The target was the pyocin activator protein PrtN from an unclassified Sulfitobacter. Its site combined helices, strands and loops into a largely nonpolar surface with several acidic side chains. The binder was a 64-residue minibinder with two helices.

Target sequence: MARLSRAPIKPASKKLPQTQVLFTHKEKVKKLMKTIDLLLARFGGEPVIPLEIAANYWNFKPDTLKQKIDDGEIRIPYFSLDESSQKARKFILLVDLATLIENKYAAATAKFQDQWAELDAV

Starting binder sequence: SEFKGLSREELVEELIQLSREYLAALINMSRSKKGSAAYNGYERTASEKYAQIREVAALLLAMQ

In silico complex, binder last:
Amino acid sequence: MARLSRAPIKPASKKLPQTQVLFTHKEKVKKLMKTIDLLLARFGGEPVIPLEIAANYWNFKPDTLKQKIDDGEIRIPYFSLDESSQKARKFILLVDLATLIENKYAAATAKFQDQWAELDAV
Amino acid sequence: SEFKGLSREELVEELIQLSREYLAALINMSRSKKGSAAYNGYERTASEKYAQIREVAALLLAMQ
Repeated sequence: MARLSRAPIKPASKKLPQTQVLFTHKEKVKKLMKTIDLLLARFGGEPVIPLEIAANYWNFKPDTLKQKIDDGEIRIPYFSLDESSQKARKFILLVDLATLIENKYAAATAKFQDQWAELDAV
Repeated sequence: SEFKGLSREELVEELIQLSREYLAALINMSRSKKGSAAYNGYERTASEKYAQIREVAALLLAMQ
């Protein structure tokens, strides 16, 4: 029994955006790999980063970064390695820091391109 | 090791997944009563994932 008119044509037309997403995803993965490599080299292969050290990338005080995560402005989890103390040092995953850096860079690049290049003959 | 022979891209994907599993184990451990079987199981899982993360990270550094 053929149910041809229900789905095939319109979903197939939308596949072009999926193809473009795949190319963007592959390019984004390559940039993420490079950022991860650089962070691994910087931190000597440590997979977790103290929150106060991560805050230095934004020139934030540690409490400021923590507040932005708590408020949902920065969407990565922090955690402690010693759950028995509320004052225990907080950490984030190195891979989450890499992802955050790349997301901020991508957003900044898009804004720059919109502002300066869209009408220029380049 | 189970990570030897993986491509750089595969190792990065493993690093991301192992890091997430490590964090999940820590969260589940913190939700468990200390000394319980569940707590001890999550603690062992977290230790295993951390060791695997360090192995993957070392392989990635060696490929640079």

At the start, the binder's first helix ran past target Met33, Val95, Leu93 and Phe79, while its second met target Leu40, Ala41 and the loop from Gly45 to Pro47. Each new design carried one substitution and was compared with the incumbent, the best design up to that point. The structures and outcomes described here were all computed predictions, untested by experiment.

The first design changed Tyr50 to Lys, and the binder was predicted to bind far less readily. On the second helix, the tyrosine had hydrogen-bonded to target Glu46 and rested against Pro47. Lysine might seem a natural partner for glutamate, but the variant could not be placed reliably, suggesting that a flexible charge was no substitute for the ring and its hydroxyl.

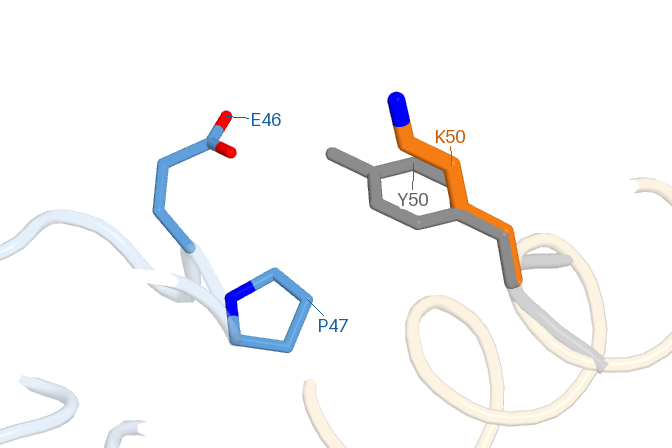
Tyr50 to Lys is overlaid on the earlier pose, with the old side chain in gray, the new one in orange, and target Glu46 and Pro47 in blue. These views use one predicted model apiece and draw its polar contacts as dashes; some don't hold up in repeat predictions, and the text doesn't count them.

Engineered into the incumbent, Ile16 to Lys greatly loosened modelled binding. This first-helix isoleucine had lain against target Val95, whereas the lysine variant had no dependable bound arrangement. A charge was probably costly to bury against so nonpolar a partner.

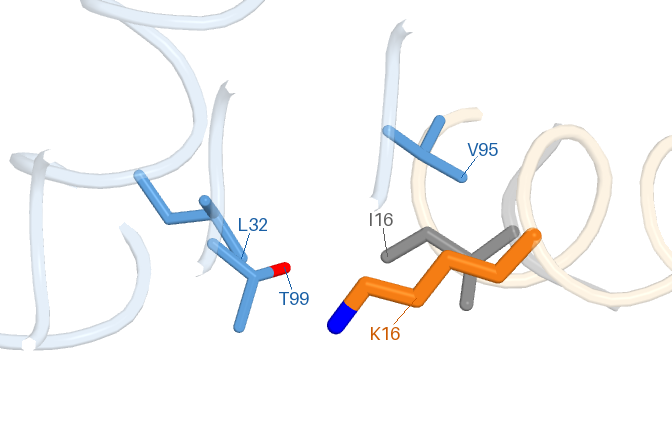
Ile16 to Lys is shown with target Leu32, Val95 and Thr99.

When Leu15 to Ile was introduced, the predicted verdict was impaired binding. The leucine, also on the first helix, had touched target Val95, and with isoleucine the binder's placement became uncertain. The two are isomers, so shape or the lower helix preference of a beta-branched residue may have mattered.

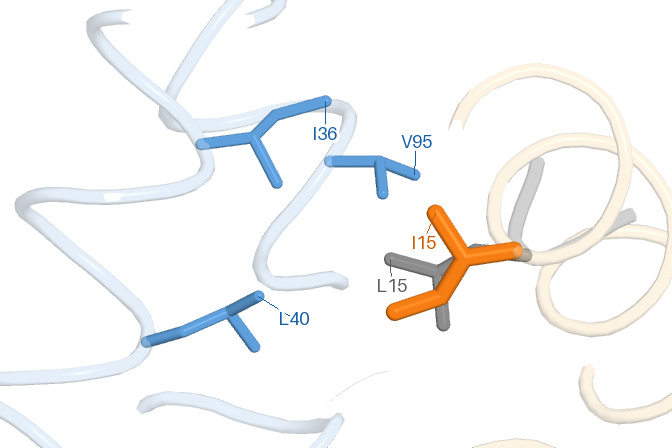
Leu15 to Ile is shown with target Ile36, Leu40 and Val95.

With Glu14 changed to Lys, the binder was expected to bind more readily. Neither side chain made a lasting target contact from this first-helix position, so direct contacts did not explain the gain. A less negative binder may have suited the acidic site. This design became the incumbent, and Lys14 was carried forward.

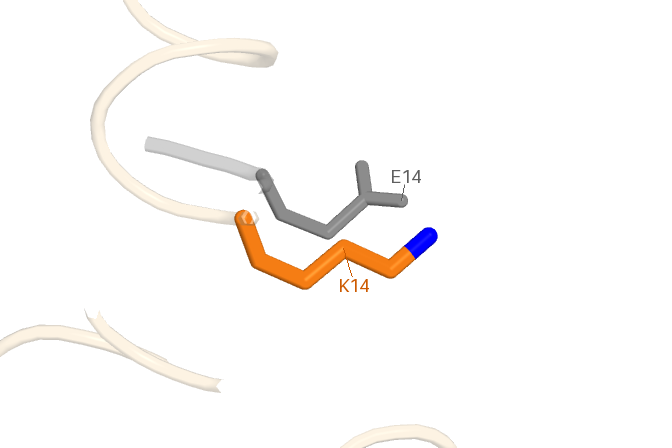
Glu14 to Lys is shown with no target residue near enough to draw.

Repeated in the new incumbent, Tyr50 to Lys again loosened predicted binding severely. The tyrosine had lain against target Glu46 and Pro47, hydrogen-bonding to the former, and no convincing complex emerged with lysine. The benefit of Lys14 apparently could not offset that loss.

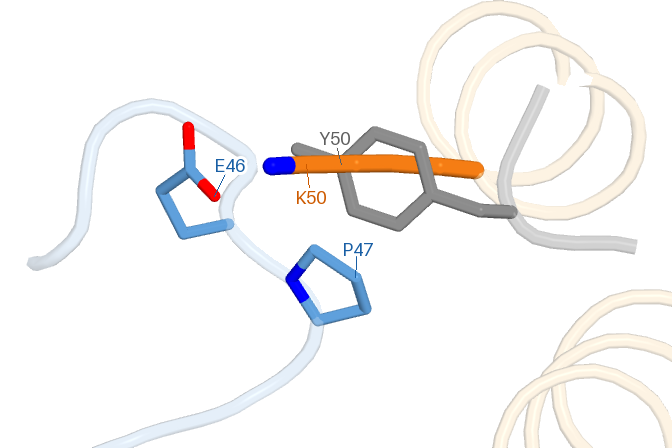
Tyr50 to Lys is shown beside target Glu46 and Pro47.

For Ala57 to Glu, the computed verdict was a large impairment. Both side chains met target Leu40 and Gly45 from the second helix, but binder Leu60 lost target Leu40, and binder Leu61 lost Leu40 and Ala41. The larger, charged residue probably held the helix end away. A new salt bridge between binder Arg31 and target Glu83 did not compensate.

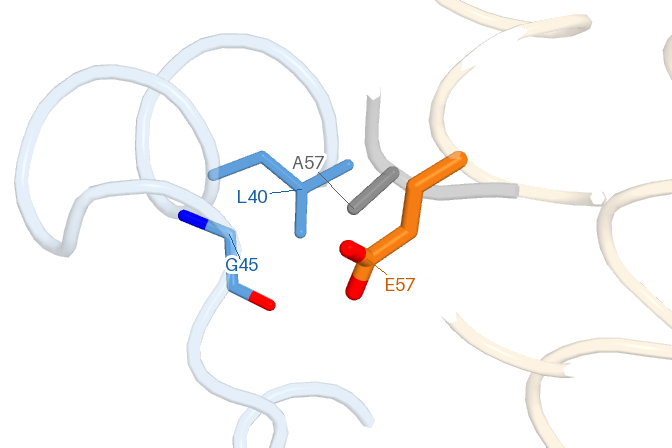
Ala57 to Glu is shown with target Leu40 and Gly45.

Changing Ala57 to Val gave a binder predicted to bind less readily. Valine also kept target Leu40 and Gly45 while binder Leu60 and Leu61 lost the same contacts. Since a nonpolar replacement did this too, bulk was the likely shared problem, with glutamate's charge or length perhaps adding to its penalty.

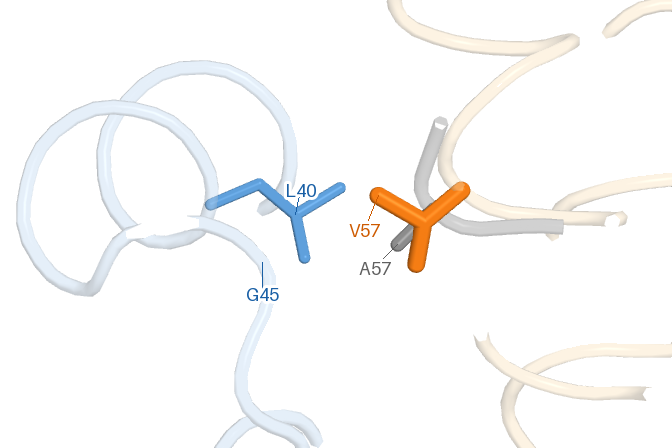
Ala57 to Val is shown with target Leu40 and Gly45.

Built into the first helix, Leu26 to Phe markedly weakened modelled binding. In this incumbent the leucine had touched target Leu81. The ring reached target Ser80, Leu81 and Glu83, and binder Tyr22 gained contact with target Phe79. These added contacts did not explain the decline, though a rigid ring may have fitted poorly against this partly polar loop.

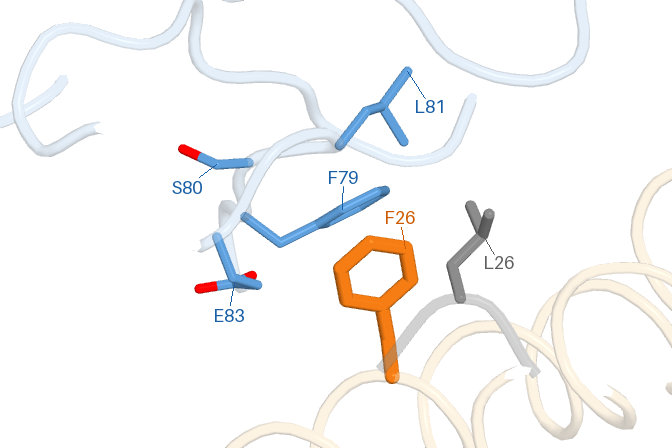
Leu26 to Phe is shown with target Phe79, Ser80, Leu81 and Glu83.

When Tyr50 to Glu was introduced, the prediction was severely impaired binding. The tyrosine's hydrogen bond to target Glu46 and its packing there and on Pro47 gave way to an unsettled complex. Besides removing the ring, the substitution probably set one negative charge against another.

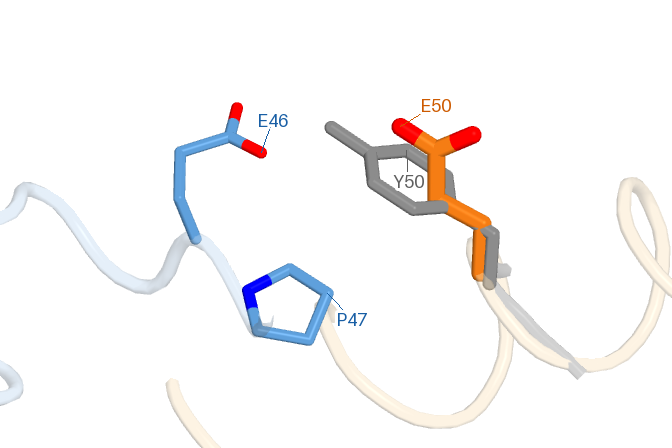
Tyr50 to Glu is overlaid on the earlier pose beside target Glu46 and Pro47.

With Glu13 changed to Ile, the binder was expected to bind less readily. From the first helix, the glutamate had formed a salt bridge with target Lys26 and leaned on Val29. Isoleucine held no consistent contact, so the design seemingly surrendered a charge pair without gaining nonpolar packing.

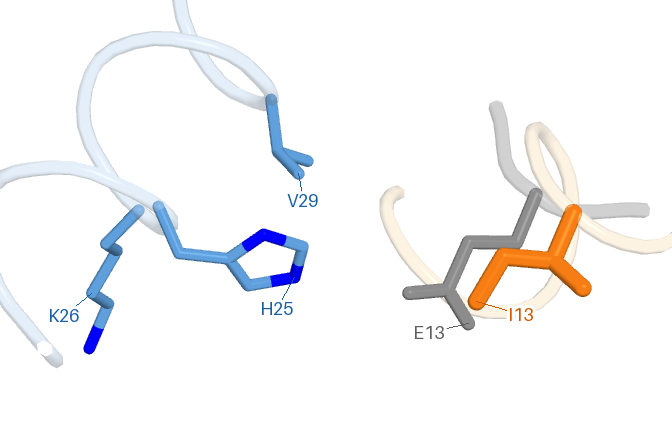
Glu13 to Ile is shown with target His25, Lys26 and Val29.

Placed near the end of the second helix, Leu60 to Thr sharply loosened predicted binding. The leucine had nestled against target Leu40, while the variant had no trustworthy position on the target. Threonine is shorter, more polar and less at home in a helix, any of which could have undermined that packing.

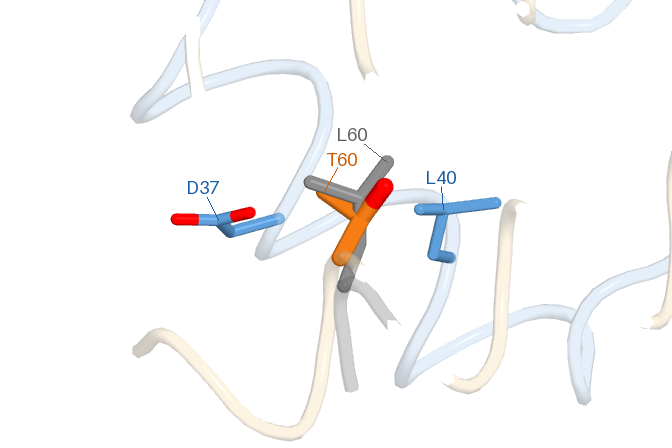
Leu60 to Thr is overlaid on the earlier pose near target Asp37 and Leu40.

For Arg31 to Tyr, the modelled verdict was a large impairment. This first-helix arginine had only grazed target Glu83, yet the tyrosine variant could not be positioned with confidence. So faint a contact hardly explained the result, although longer-range attraction to the acidic site may have been lost.

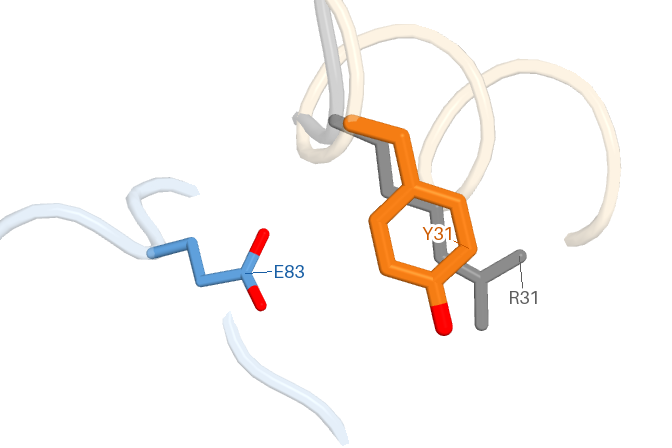
Arg31 to Tyr is overlaid on the earlier pose near target Glu83.

Changing Leu60 to Arg left the binder predicted to bind less readily. Arginine kept the leucine's contact with target Leu40 and added a salt bridge to Asp37, but binder Arg8 came away from target Met33, and binder Ser19 from target Val95. Its long hydrocarbon stem may have imitated leucine better than threonine had, while still disturbing the wider fit.

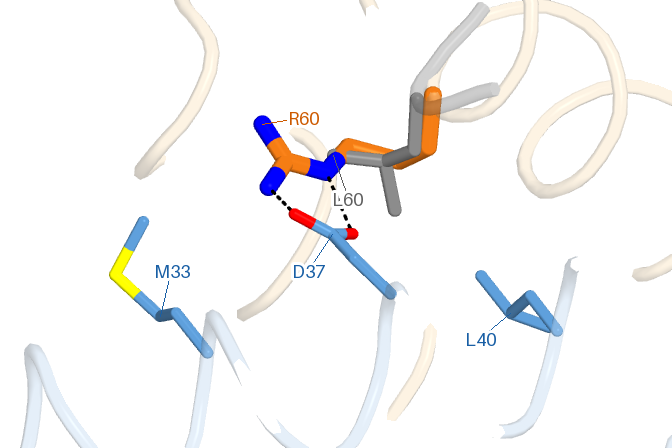
Leu60 to Arg is shown with target Met33, Asp37 and Leu40.

Engineered into the incumbent, Met29 to Lys tightened predicted binding. The methionine, late in the first helix, had no regular partner on the target, whereas lysine formed a salt bridge with target Glu83. Recruiting an idle position plausibly outweighed the loss of packing between binder Arg8 and target Met33. This design, carrying Lys14 and Lys29, became the incumbent.

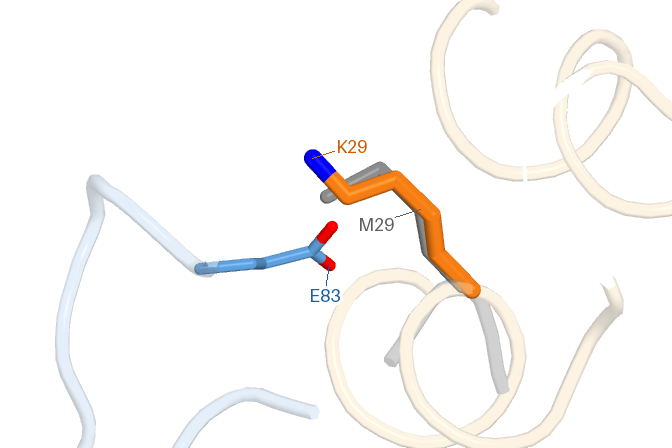
Met29 to Lys is shown beside target Glu83, with the old binder overlaid on the new pose.

When Glu9 to Gln was introduced, computed binding was greatly impaired. Both side chains lay against target Met33 from early in the first helix. The substitution removed a charge while nearly preserving shape, and the contacts offered no explanation for the drop.

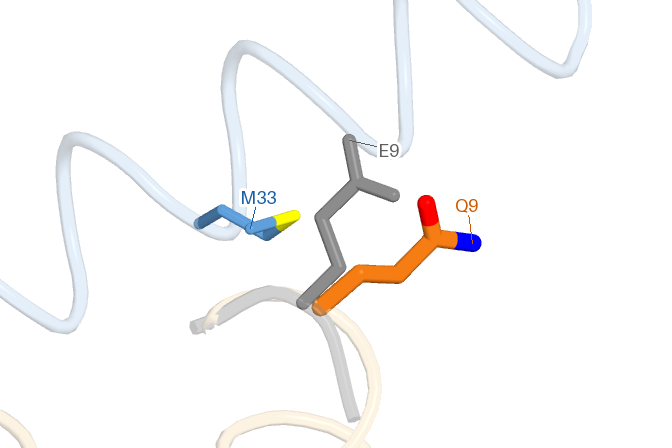
Glu9 to Gln is shown beside target Met33.

With Arg20 changed to Phe, the binder was expected to bind far less readily. In this incumbent the arginine had reached from the middle of the first helix to form a salt bridge with target Asp96. Phenylalanine could offer no such pairing, and the complex became poorly defined.

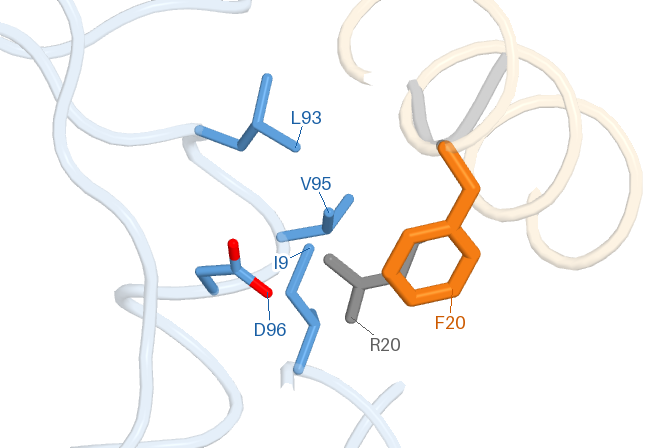
Arg20 to Phe is overlaid on the earlier pose with target Ile9, Leu93, Val95 and Asp96.

Made in the same incumbent, Arg20 to Ala greatly loosened modelled binding. Target Asp96 was again deprived of its partner, and no reliable placement emerged. Because both a small and a bulky replacement fared badly, loss of the arginine was a likelier cause than crowding.

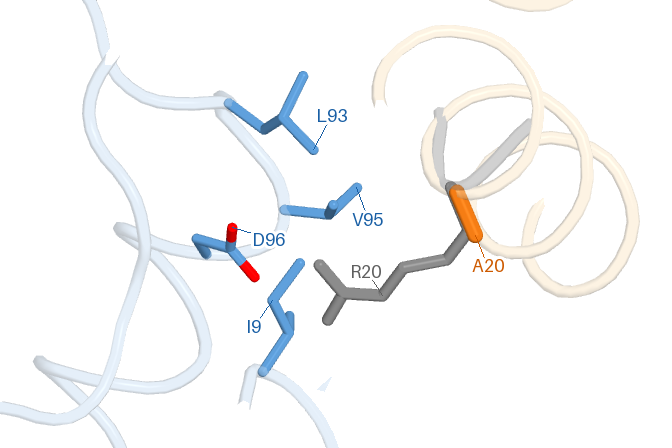
Arg20 to Ala is overlaid on the earlier pose with target Ile9, Leu93, Val95 and Asp96.

For Tyr50 to Phe, the predicted verdict was a large impairment. Where tyrosine had engaged target Glu46 and Pro47, phenylalanine settled against Val48 and Leu81. Binder Tyr22 gained target Phe79, and binder Gln64 lost its packing against target Asp37. Only a hydroxyl had been removed, suggesting that its hydrogen bond to Glu46 helped locate the ring.

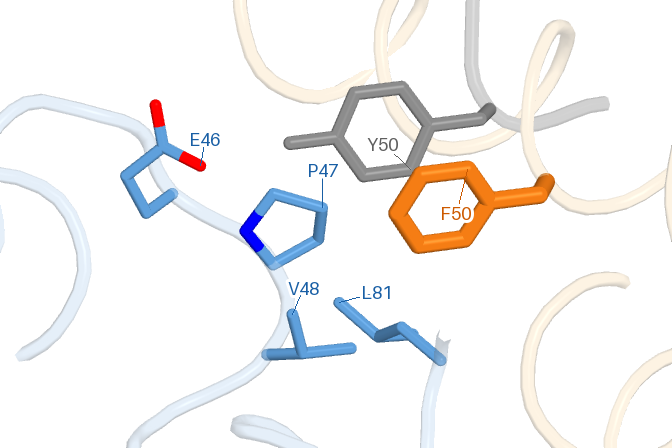
Tyr50 to Phe is shown with target Glu46, Pro47, Val48 and Leu81.

The best design overall combined Glu14 to Lys with Met29 to Lys. It was predicted to bind far better than the starting design, and its interface was modelled with confidence.

Final binder sequence: SEFKGLSREELVEKLIQLSREYLAALINKSRSKKGSAAYNGYERTASEKYAQIREVAALLLAMQ

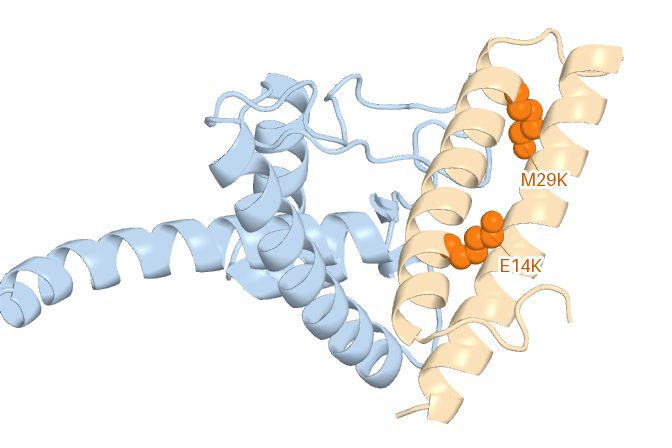
The whole final complex shows the target in pale blue and the binder in pale orange, with binder Lys14 and Lys29 as orange spheres.

Taken together, the predictions favored a closely fitted nonpolar core. On the binder's first helix, Leu15 and Ile16 covered target Val95, while Leu23, never varied, and Leu26 met target Phe79. On the second, the preferred residues were tyrosine at position 50, with both ring and hydroxyl for target Pro47 and Glu46, a small alanine at 57 against target Gly45, and leucine at 60 against target Leu40.

Around that core, the predictions favored positive side chains facing acidic ones, notably binder Arg20 with target Asp96 and binder Lys29 with target Glu83. They also preferred binder Lys14 and Arg31, despite little or no direct contact, and the retention of binder Glu9 and Glu13, so removing negative charge was no general remedy. They disfavored charge at binder positions 16, 50 and 60, beta branching at 15 and 60, and extra bulk at 26 and 57, even where a replacement brought new contacts.